The target is the ethyl tert-butyl ether degradation protein EthD.

Target sequence: MITRYALFEGKVKDGHTEAFRKAVIERILPKWKQFPHATDVRISFAESRDEGAPELSMILAINYPDLEAVEEALASPVRAEARAATEAVLAEFFEGRIHHHVMSASEFKL

Starting minibinder: MSREERARRIVEELLRDAPGVDLGPEGIVIIAILRVALRRGIRSLVEALGEDELEYLRARLDEFEPKARRLVRRTIRLAEEYR

Structure prediction before any mutation:
């Protein structure tokens, strides 16, 4: 299993946390759910971090069966659509940058 | 040589010319697009790089490292030719 992470390093503008989270769910998530071959989407919003840790306001995790599936997702029109929706929301609420990591993953329920 | 065969040869050339050097975040995406085009044909590349995406890439060309910039520019031209 492969997980592609987007790490949103930076901060949500003061007083806008609830509006930001709502905009992510309502305006961006519909596009993230459309990536070809994606099996699961998880959105994590920051609650706290250790002293000295990078400030990550949000983490997106999308799971795929393998690396070829990730390549097909990145090569789909959905990627550009998701980026456009993401940039629109970030322009309103967020100051920072996005880092992507493609990682081998194992998932264990219960 | 058919139009599709010429496109495939160009994609193969671009992938051979892509260095093992860090191409940055957009370089990884461009490599993915080229690899899928090799598997599925040039239409997948054209679909991945619609006009809005091409404008996005053109506006940011100077942000790429020189080797990545050349790859991105050649990929843009390929998408424009087969549109």
């Amino acid at each position: 299993m492969i997980t592609r992470y987007a790490l949103f390093e930076g901060k949500v503008k003061d007083g806008h946390t609830e509006a930001f989270r709502k905009a992510v769910i309502e305006r961006i998530l519909p596009k993230w759910k459309q990536f070809p071959h994606a099996t699961d989407v998880r959105i994590s919003f920051a609650e706290s971090r250790d002293e000295g840790a990078p400030e990550l306001s949000m983490i997106l995790a999308i799971n795929y069966p393998d690396l070829e599936a990730v390549e097909e997702a990145l090569a789909s029109p959905v990627r550009a659509e998701a980026r456009a929706a993401t940039e629109a929301v970030l322009a309103e609420f967020f100051e920072g940058r996005i880092h992507h990591h493609v990682m081998s993953a194992s998932e264990f329920k219960l | 040589m058919s139009r599709e065969e010429r496109a495939r040869r160009i994609v193969e050339e671009l992938l051979r010319d892509a260095p093992g050097v860090d191409l940055g975040p957009e370089g990884i995406v461009i490599i993915a697009i080229l690899r899928v085009a090799l598997r599925r044909g040039i239409r997948s590349l054209v679909e991945a790089l619609g006009e809005d995406e091409l404008e996005y890439l053109r506006a940011r060309l100077d942000e790429f490292e020189p080797k990545a910039r050349r790859l991105v520019r050649r990929t843009i031209r390929l998408a424009e030719e087969y549109r």

Every structure and outcome here was predicted by computer, and none was measured in a laboratory.

## Round 1

The first changes were R39V, S44A and Y56F. Binder R39 had formed salt bridges with target E68, E71 and E72, S44 had grazed target A75, and Y56 had rested against target R83.

These changes were expected to weaken the complex greatly. No reliable binding pose emerged, perhaps because valine could not pair with the glutamates. The starting design remained the running best.

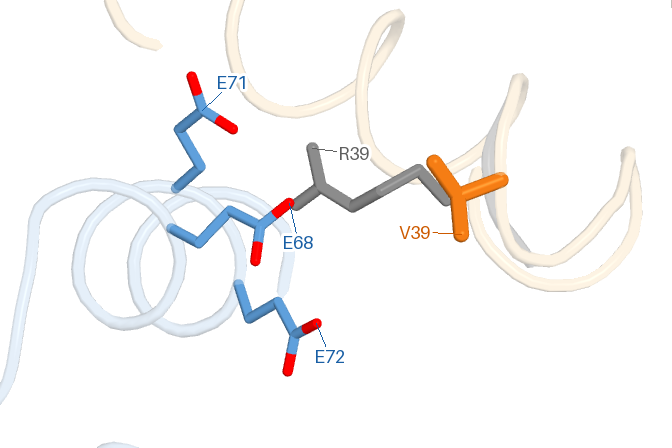
R39V overlaid on the earlier pose near target E68, E71 and E72, with the old side chain gray, the new one orange and target residues blue. Only one of the repeated predictions is pictured each time, with dashes for its possible hydrogen bonds; the description keeps to bonds found in a majority of the models.

## Round 2

V29S and V36N altered binder helix 2, where V29 had leaned on target R79 and V36 on target E71, E72 and A75.

Once both were in the sequence, predicted affinity was far lower, and they were dropped. The binder's placement became uncertain, suggesting that these positions needed nonpolar surface even among charged neighbors.

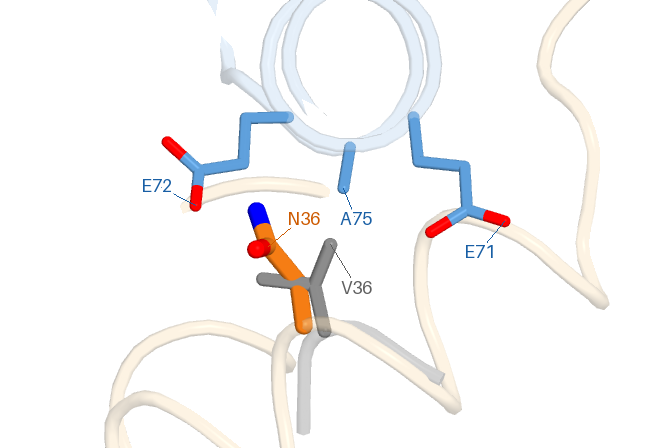
V36N on the earlier pose, with target E71, E72 and A75.

## Round 3

Next came A32L, E47K and A48L. Binder A32 had nestled against target E71 and L74, E47 had brushed target P77, and A48 had met target A75.

The set was flagged for a large predicted affinity loss and discarded. No convincing complex formed, possibly because leucine was too bulky where alanine had let the helices approach closely.

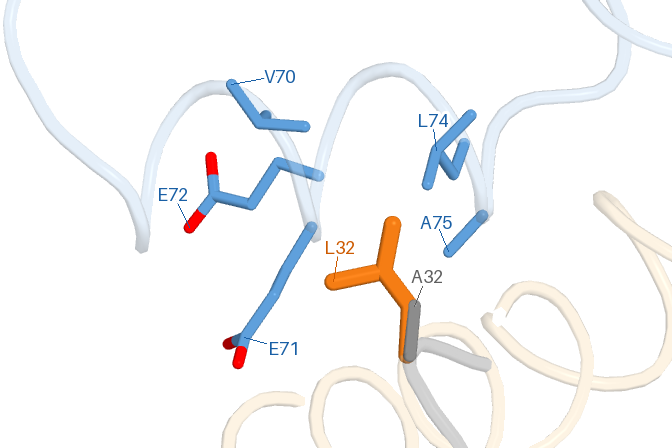
A32L on the earlier pose, with target E71, L74 and A75.

## Round 4

S44T and E47D changed binder helix 3 residues that had only skimmed target A75 and P77, respectively.

The pair left predicted affinity about as it was, and the running best stood. Both new residues kept those faint contacts, while binder R40 gained packing against target E72. The rim of the interface apparently tolerated conservative changes.

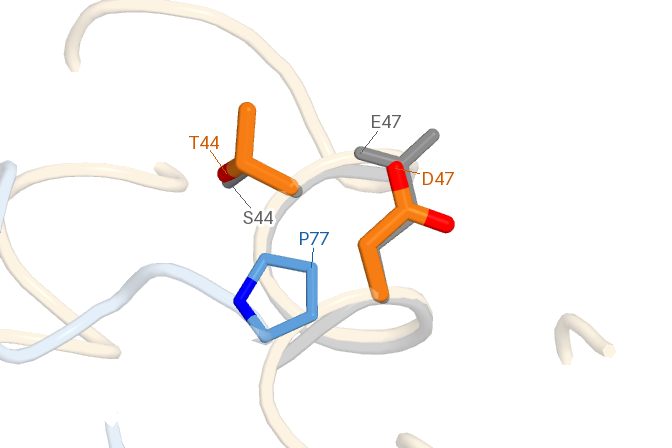
E47D and S44T, with target P77.

## Round 5

R39H and R40M replaced neighboring binder arginines. R39 had paired with target E68, E71 and E72, and R40 with target E72.

A much weaker complex was expected, so neither was kept. The variant had no dependable pose. Histidine is mostly neutral and methionine uncharged, so the acidic patch probably lost much of its countercharge.

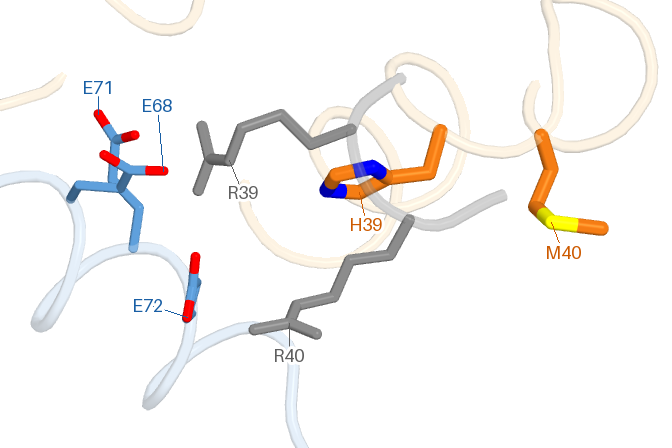
R39H and R40M, with target E68, E71 and E72.

## Round 6

A32V, V36A and R39A ran along one face of binder helix 2, whose original side chains had together covered target E68, E71, E72, L74 and A75.

With these in place, computed affinity was far lower, and the starting design stayed. No trustworthy pose was found. Crowding at position 32, a gap at 36 or lost charge at 39 could each have contributed.

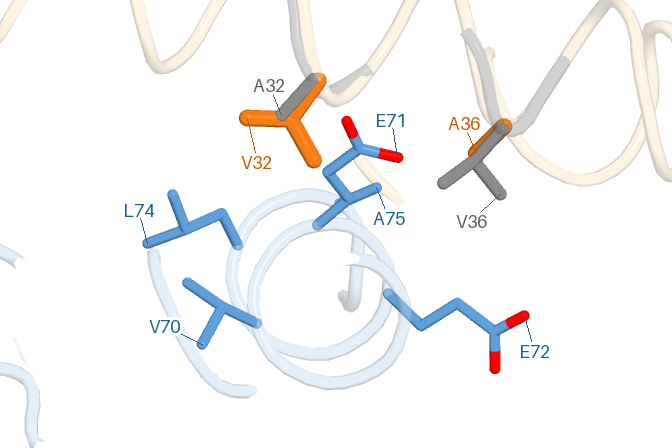
A32V and V36A on the earlier pose, with target E71, E72, L74 and A75.

## Round 7

E53V and Y56L lay in binder helix 4. E53 had formed salt bridges with target R79 and R83 and touched target A80, while Y56 had lain against target R83.

The prediction flagged a steep affinity loss, and both were rejected. The binding mode was unresolved, plausibly because valine offered the target arginines no negative charge.

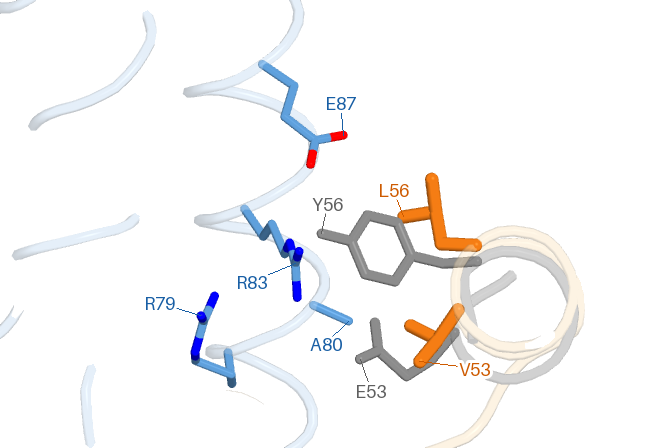
E53V and Y56L, with target R79, A80, R83 and E87.

## Round 8

This round combined E26Y, I28Q and S44T. Binder E26 had grazed target R79, I28 had made no lasting contact, and S44 had brushed target A75.

The combination improved predicted affinity and became the running best. Binder Q28 hydrogen-bonded to target R4, Y26 had no steady partner, T44 still brushed target A75, and R39 lost its salt bridge to target E68. Glutamine's amide offered a bond that isoleucine's side chain could not, a plausible source of the gain, though it was never tested alone.

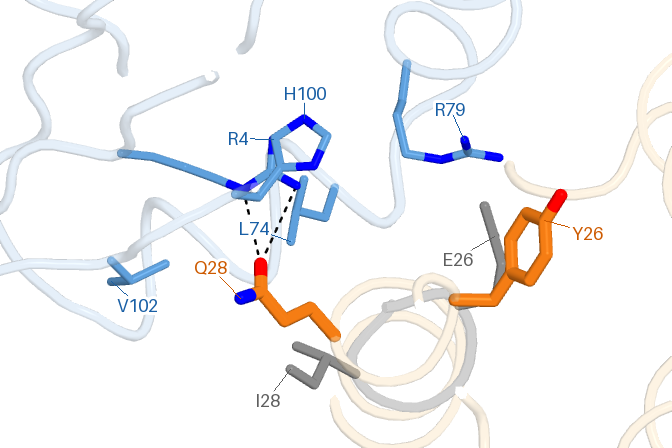
I28Q and E26Y, with target R4, L74, R79, H100 and V102.

## Round 9

L14I, L38A and K67R changed binder helices 1, 2 and 5, at positions without persistent target contacts.

They were expected to weaken the complex severely and were set aside. The binder could not be placed reliably. Interface contacts did not explain this, although disturbed packing within the binder might have.

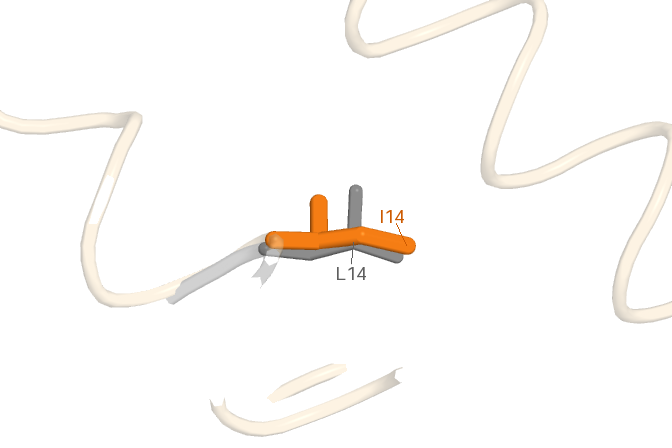
L14I on the earlier pose, with no target residue close enough to draw.

## Round 10

Q28E, I42R and Y56A followed. In the running best, Q28 bonded to target R4, I42 had no regular target partner, and Y56 lay against target R83 and E87, hydrogen-bonding to the latter.

Once these were introduced, modelled affinity was much lower, and none was retained. No clear pose remained. Losing the tyrosine ring and altering the glutamine were both plausible causes.

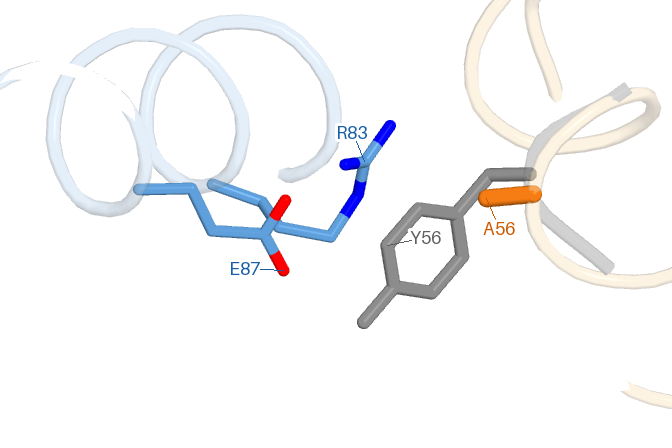
Y56A on the earlier pose, with target R83 and E87.

## Round 11

The changes were R40K, T44V and E47L. Binder R40 had paired with target E72, while T44 and E47 had lightly touched target A75 and P77.

A large predicted affinity loss was flagged, leaving the running best unchanged. The pose was uncertain. Lysine kept the charge but may have lacked arginine's reach, or the added hydrophobic residues may have unsettled binder helix 3.

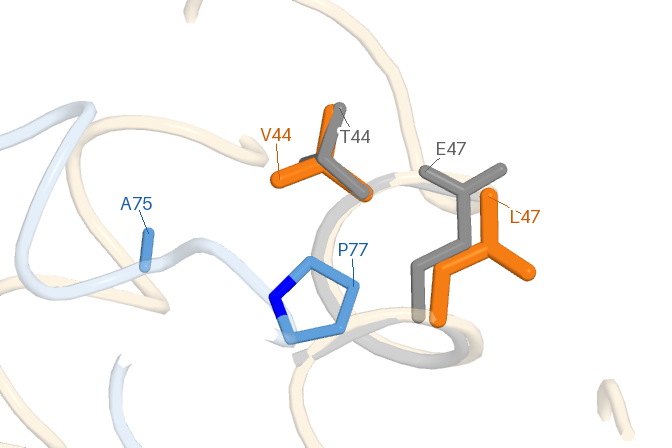
E47L and T44V on the earlier pose, with target A75 and P77.

## Round 12

D22N, in a binder loop, was tried with L38A and K67R. None of the original residues had consistently touched the target.

This set improved computed affinity, and all three changes entered the running best. The new residues made no steady target contacts either, but binder R39 regained its salt bridge to target E68, and binder E53 gained packing against target R83. The effect was presumably indirect. Since round 9 shared L38A and K67R, either L14I had been harmful there, D22N was helpful here, or both.

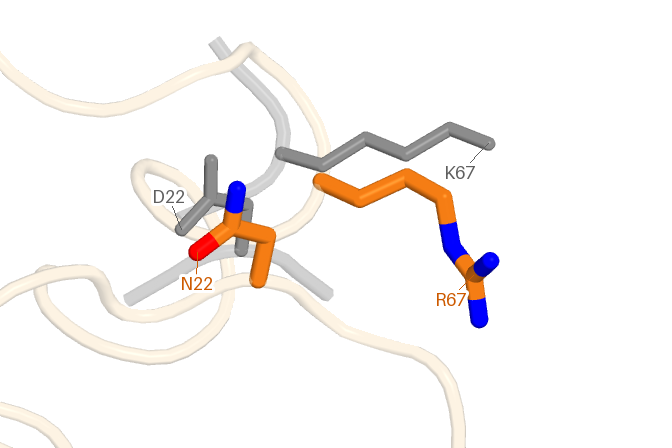
D22N and K67R, with no target residue close enough to draw.

## Round 13

R39K, E53P and Y56R spanned the interface. Binder R39 had paired with target E68 and E71, E53 with target R79 and R83, and Y56 had contacted target R83 and E87.

The complex was expected to be far weaker, and the variant was dropped. It had no credible pose. Proline removed a charge and may have distorted binder helix 4, while the new arginine may have repelled target R83.

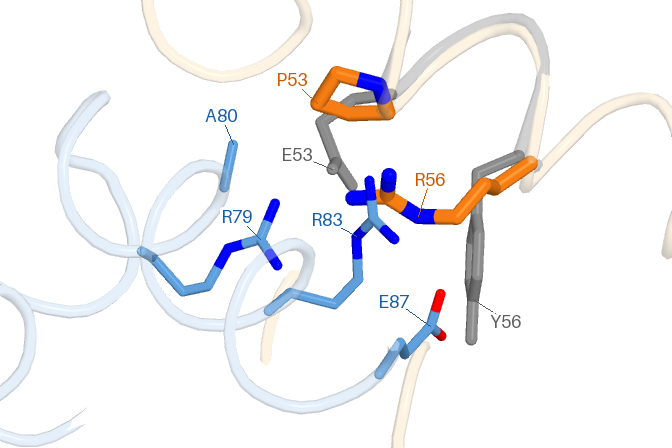
E53P and Y56R on the earlier pose, with target R79, A80, R83 and E87.

## Round 14

Y26Q, E47W and E53I came together. Binder Y26 had lacked a stable contact, E47 had skimmed target P77, and E53 had bridged target R79 and R83.

With all three present, predicted affinity fell sharply, and the running best held. No placement was convincing. As in round 7, a hydrophobic residue at position 53 probably served the target arginines poorly.

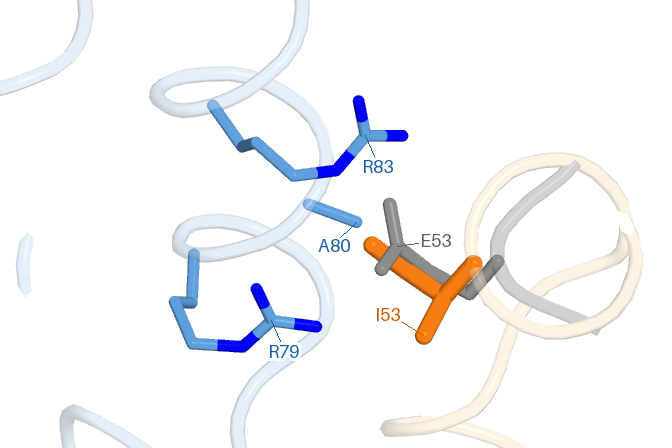
E53I on the earlier pose, with target R79, A80 and R83.

## Round 15

Y26H and Y56A replaced two binder tyrosines. Y26 had no steady partner, whereas Y56 had covered target R83 and E87 and hydrogen-bonded to that glutamate.

The pair was flagged for a large loss in modelled affinity and discarded. Neither new residue held a target contact. Binder A48 gained a backbone hydrogen bond to target R79, and binder E53 lost its packing against target A80. The missing ring and hydroxyl at position 56 seemed the likelier cause, although Y26H could not be excluded.

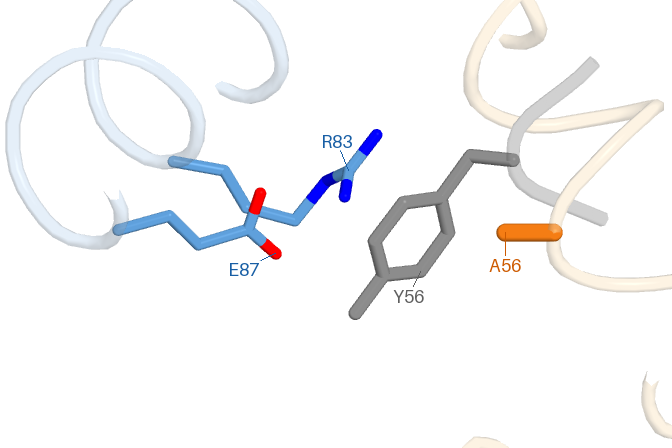
Y56A, with target R83 and E87.

## Round 16

A32H and E53H were next. Binder A32 had fitted against target E71 and L74, and E53 had engaged target R79, A80 and R83.

The histidines greatly weakened predicted affinity and were not kept. No reliable arrangement appeared, consistent with crowding at position 32, lost negative charge at 53, or both.

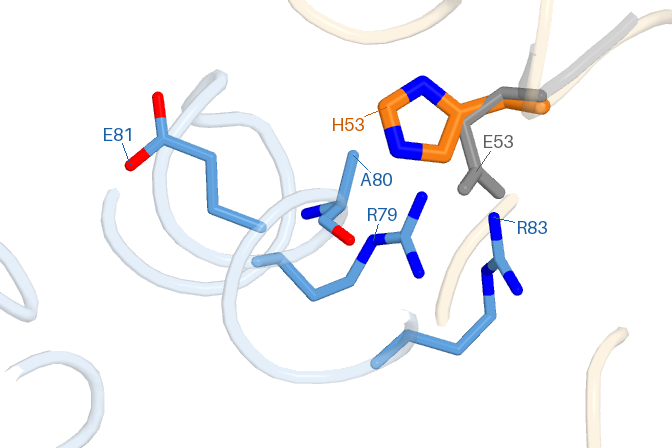
E53H on the earlier pose, with target R79, A80, E81 and R83.

## Round 17

Q28E was paired with V36R. Binder Q28 had hydrogen-bonded to target R4 and the backbone of target H100, while V36 had sat against target E71, E72 and A75.

The pair was expected to weaken the complex markedly and was rejected. The pose was left undetermined. Although both new charges looked complementary to the target, glutamate lacks glutamine's hydrogen-bond donor, and arginine may not have fitted valine's space.

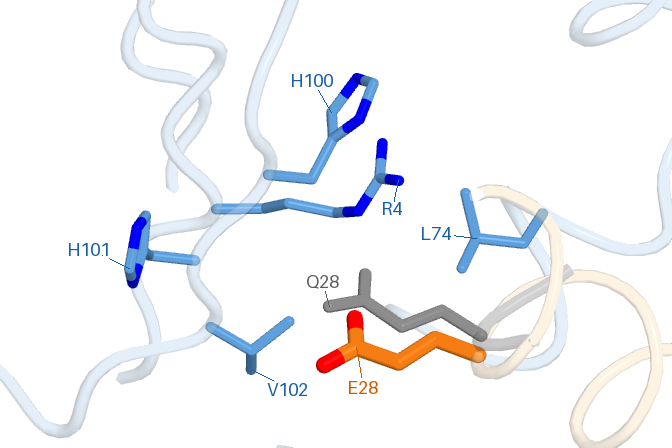
Q28E on the earlier pose, with target R4, L74, H100, H101 and V102.

## Round 18

L54V and T75I altered binder helices 4 and 5, where neither residue had maintained contact with the target.

Once both were in the sequence, predicted affinity was higher, and this became the running best. Neither new residue engaged the target steadily, so contacts did not explain the gain. Better packing within the binder was one possibility.

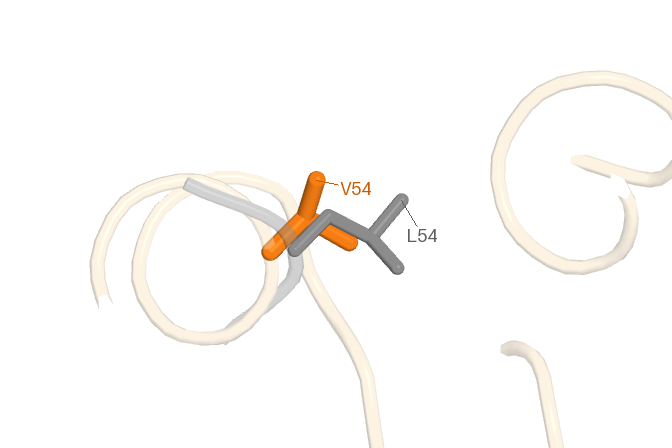
L54V, with no target residue close enough to draw.

## Round 19

This round introduced A32I, R39I and E53L. Binder A32 had touched target E71 and L74, R39 had paired with target E68, E71 and E72, and E53 with target R79 and R83.

The prediction flagged a large affinity loss, and the changes were dropped. No dependable pose survived, probably because hydrophobic residues could not replace the salt bridges, and isoleucine may also have crowded position 32.

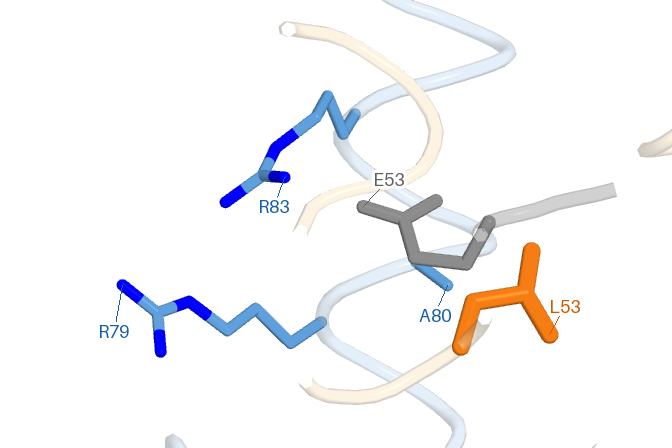
E53L, with target R79, A80 and R83.

## The overall best design

The best design came from round 18 and carried D22N, E26Y, I28Q, L38A, S44T, L54V, K67R and T75I. It was predicted to bind far better than the starting design, with a confidently modelled interface.

Final sequence: MSREERARRIVEELLRDAPGVNLGPYGQVIIAILRVAARRGIRTLVEALGEDEVEYLRARLDEFEPRARRLVRRIIRLAEEYR

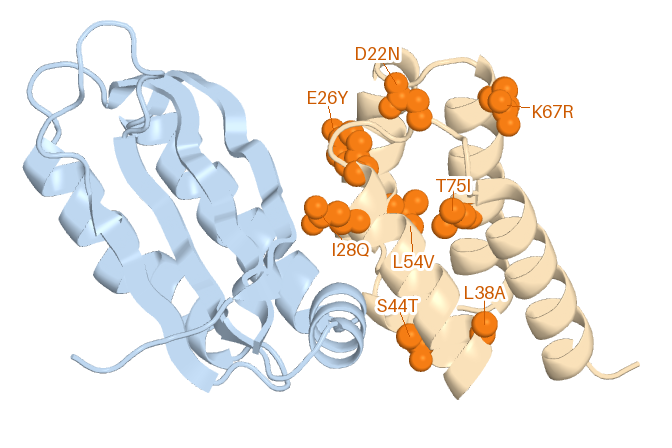
The final complex, with the target pale blue, the binder pale orange and side chains that differ from the start as orange spheres.

## What EthD wanted from a binder

The predictions favored matching charges on either side of a closely packed center. Binder R35, R39 and R40 faced the acidic patch of target E68, E71 and E72. Binder E53 answered target R79 and R83, and binder R60 paired with target E87.

In the center, they favored compact nonpolar side chains: binder V29, A32, I33, V36 and A48 covered the surface around target L74, A75 and R79. The best design also kept a tyrosine at binder position 56, against target R83 and E87, and a glutamine at 28, bonding to target R4 and the backbone of target H100.

The predictions argued against enlarging binder A32, replacing V36 or Y56, and removing the charges at 39 and 53, although these changes were always tested alongside others. Conservative changes at binder positions 44 and 47 were tolerated. Changes outside the interface moved predicted affinity in both directions, suggesting that the supporting fold mattered too.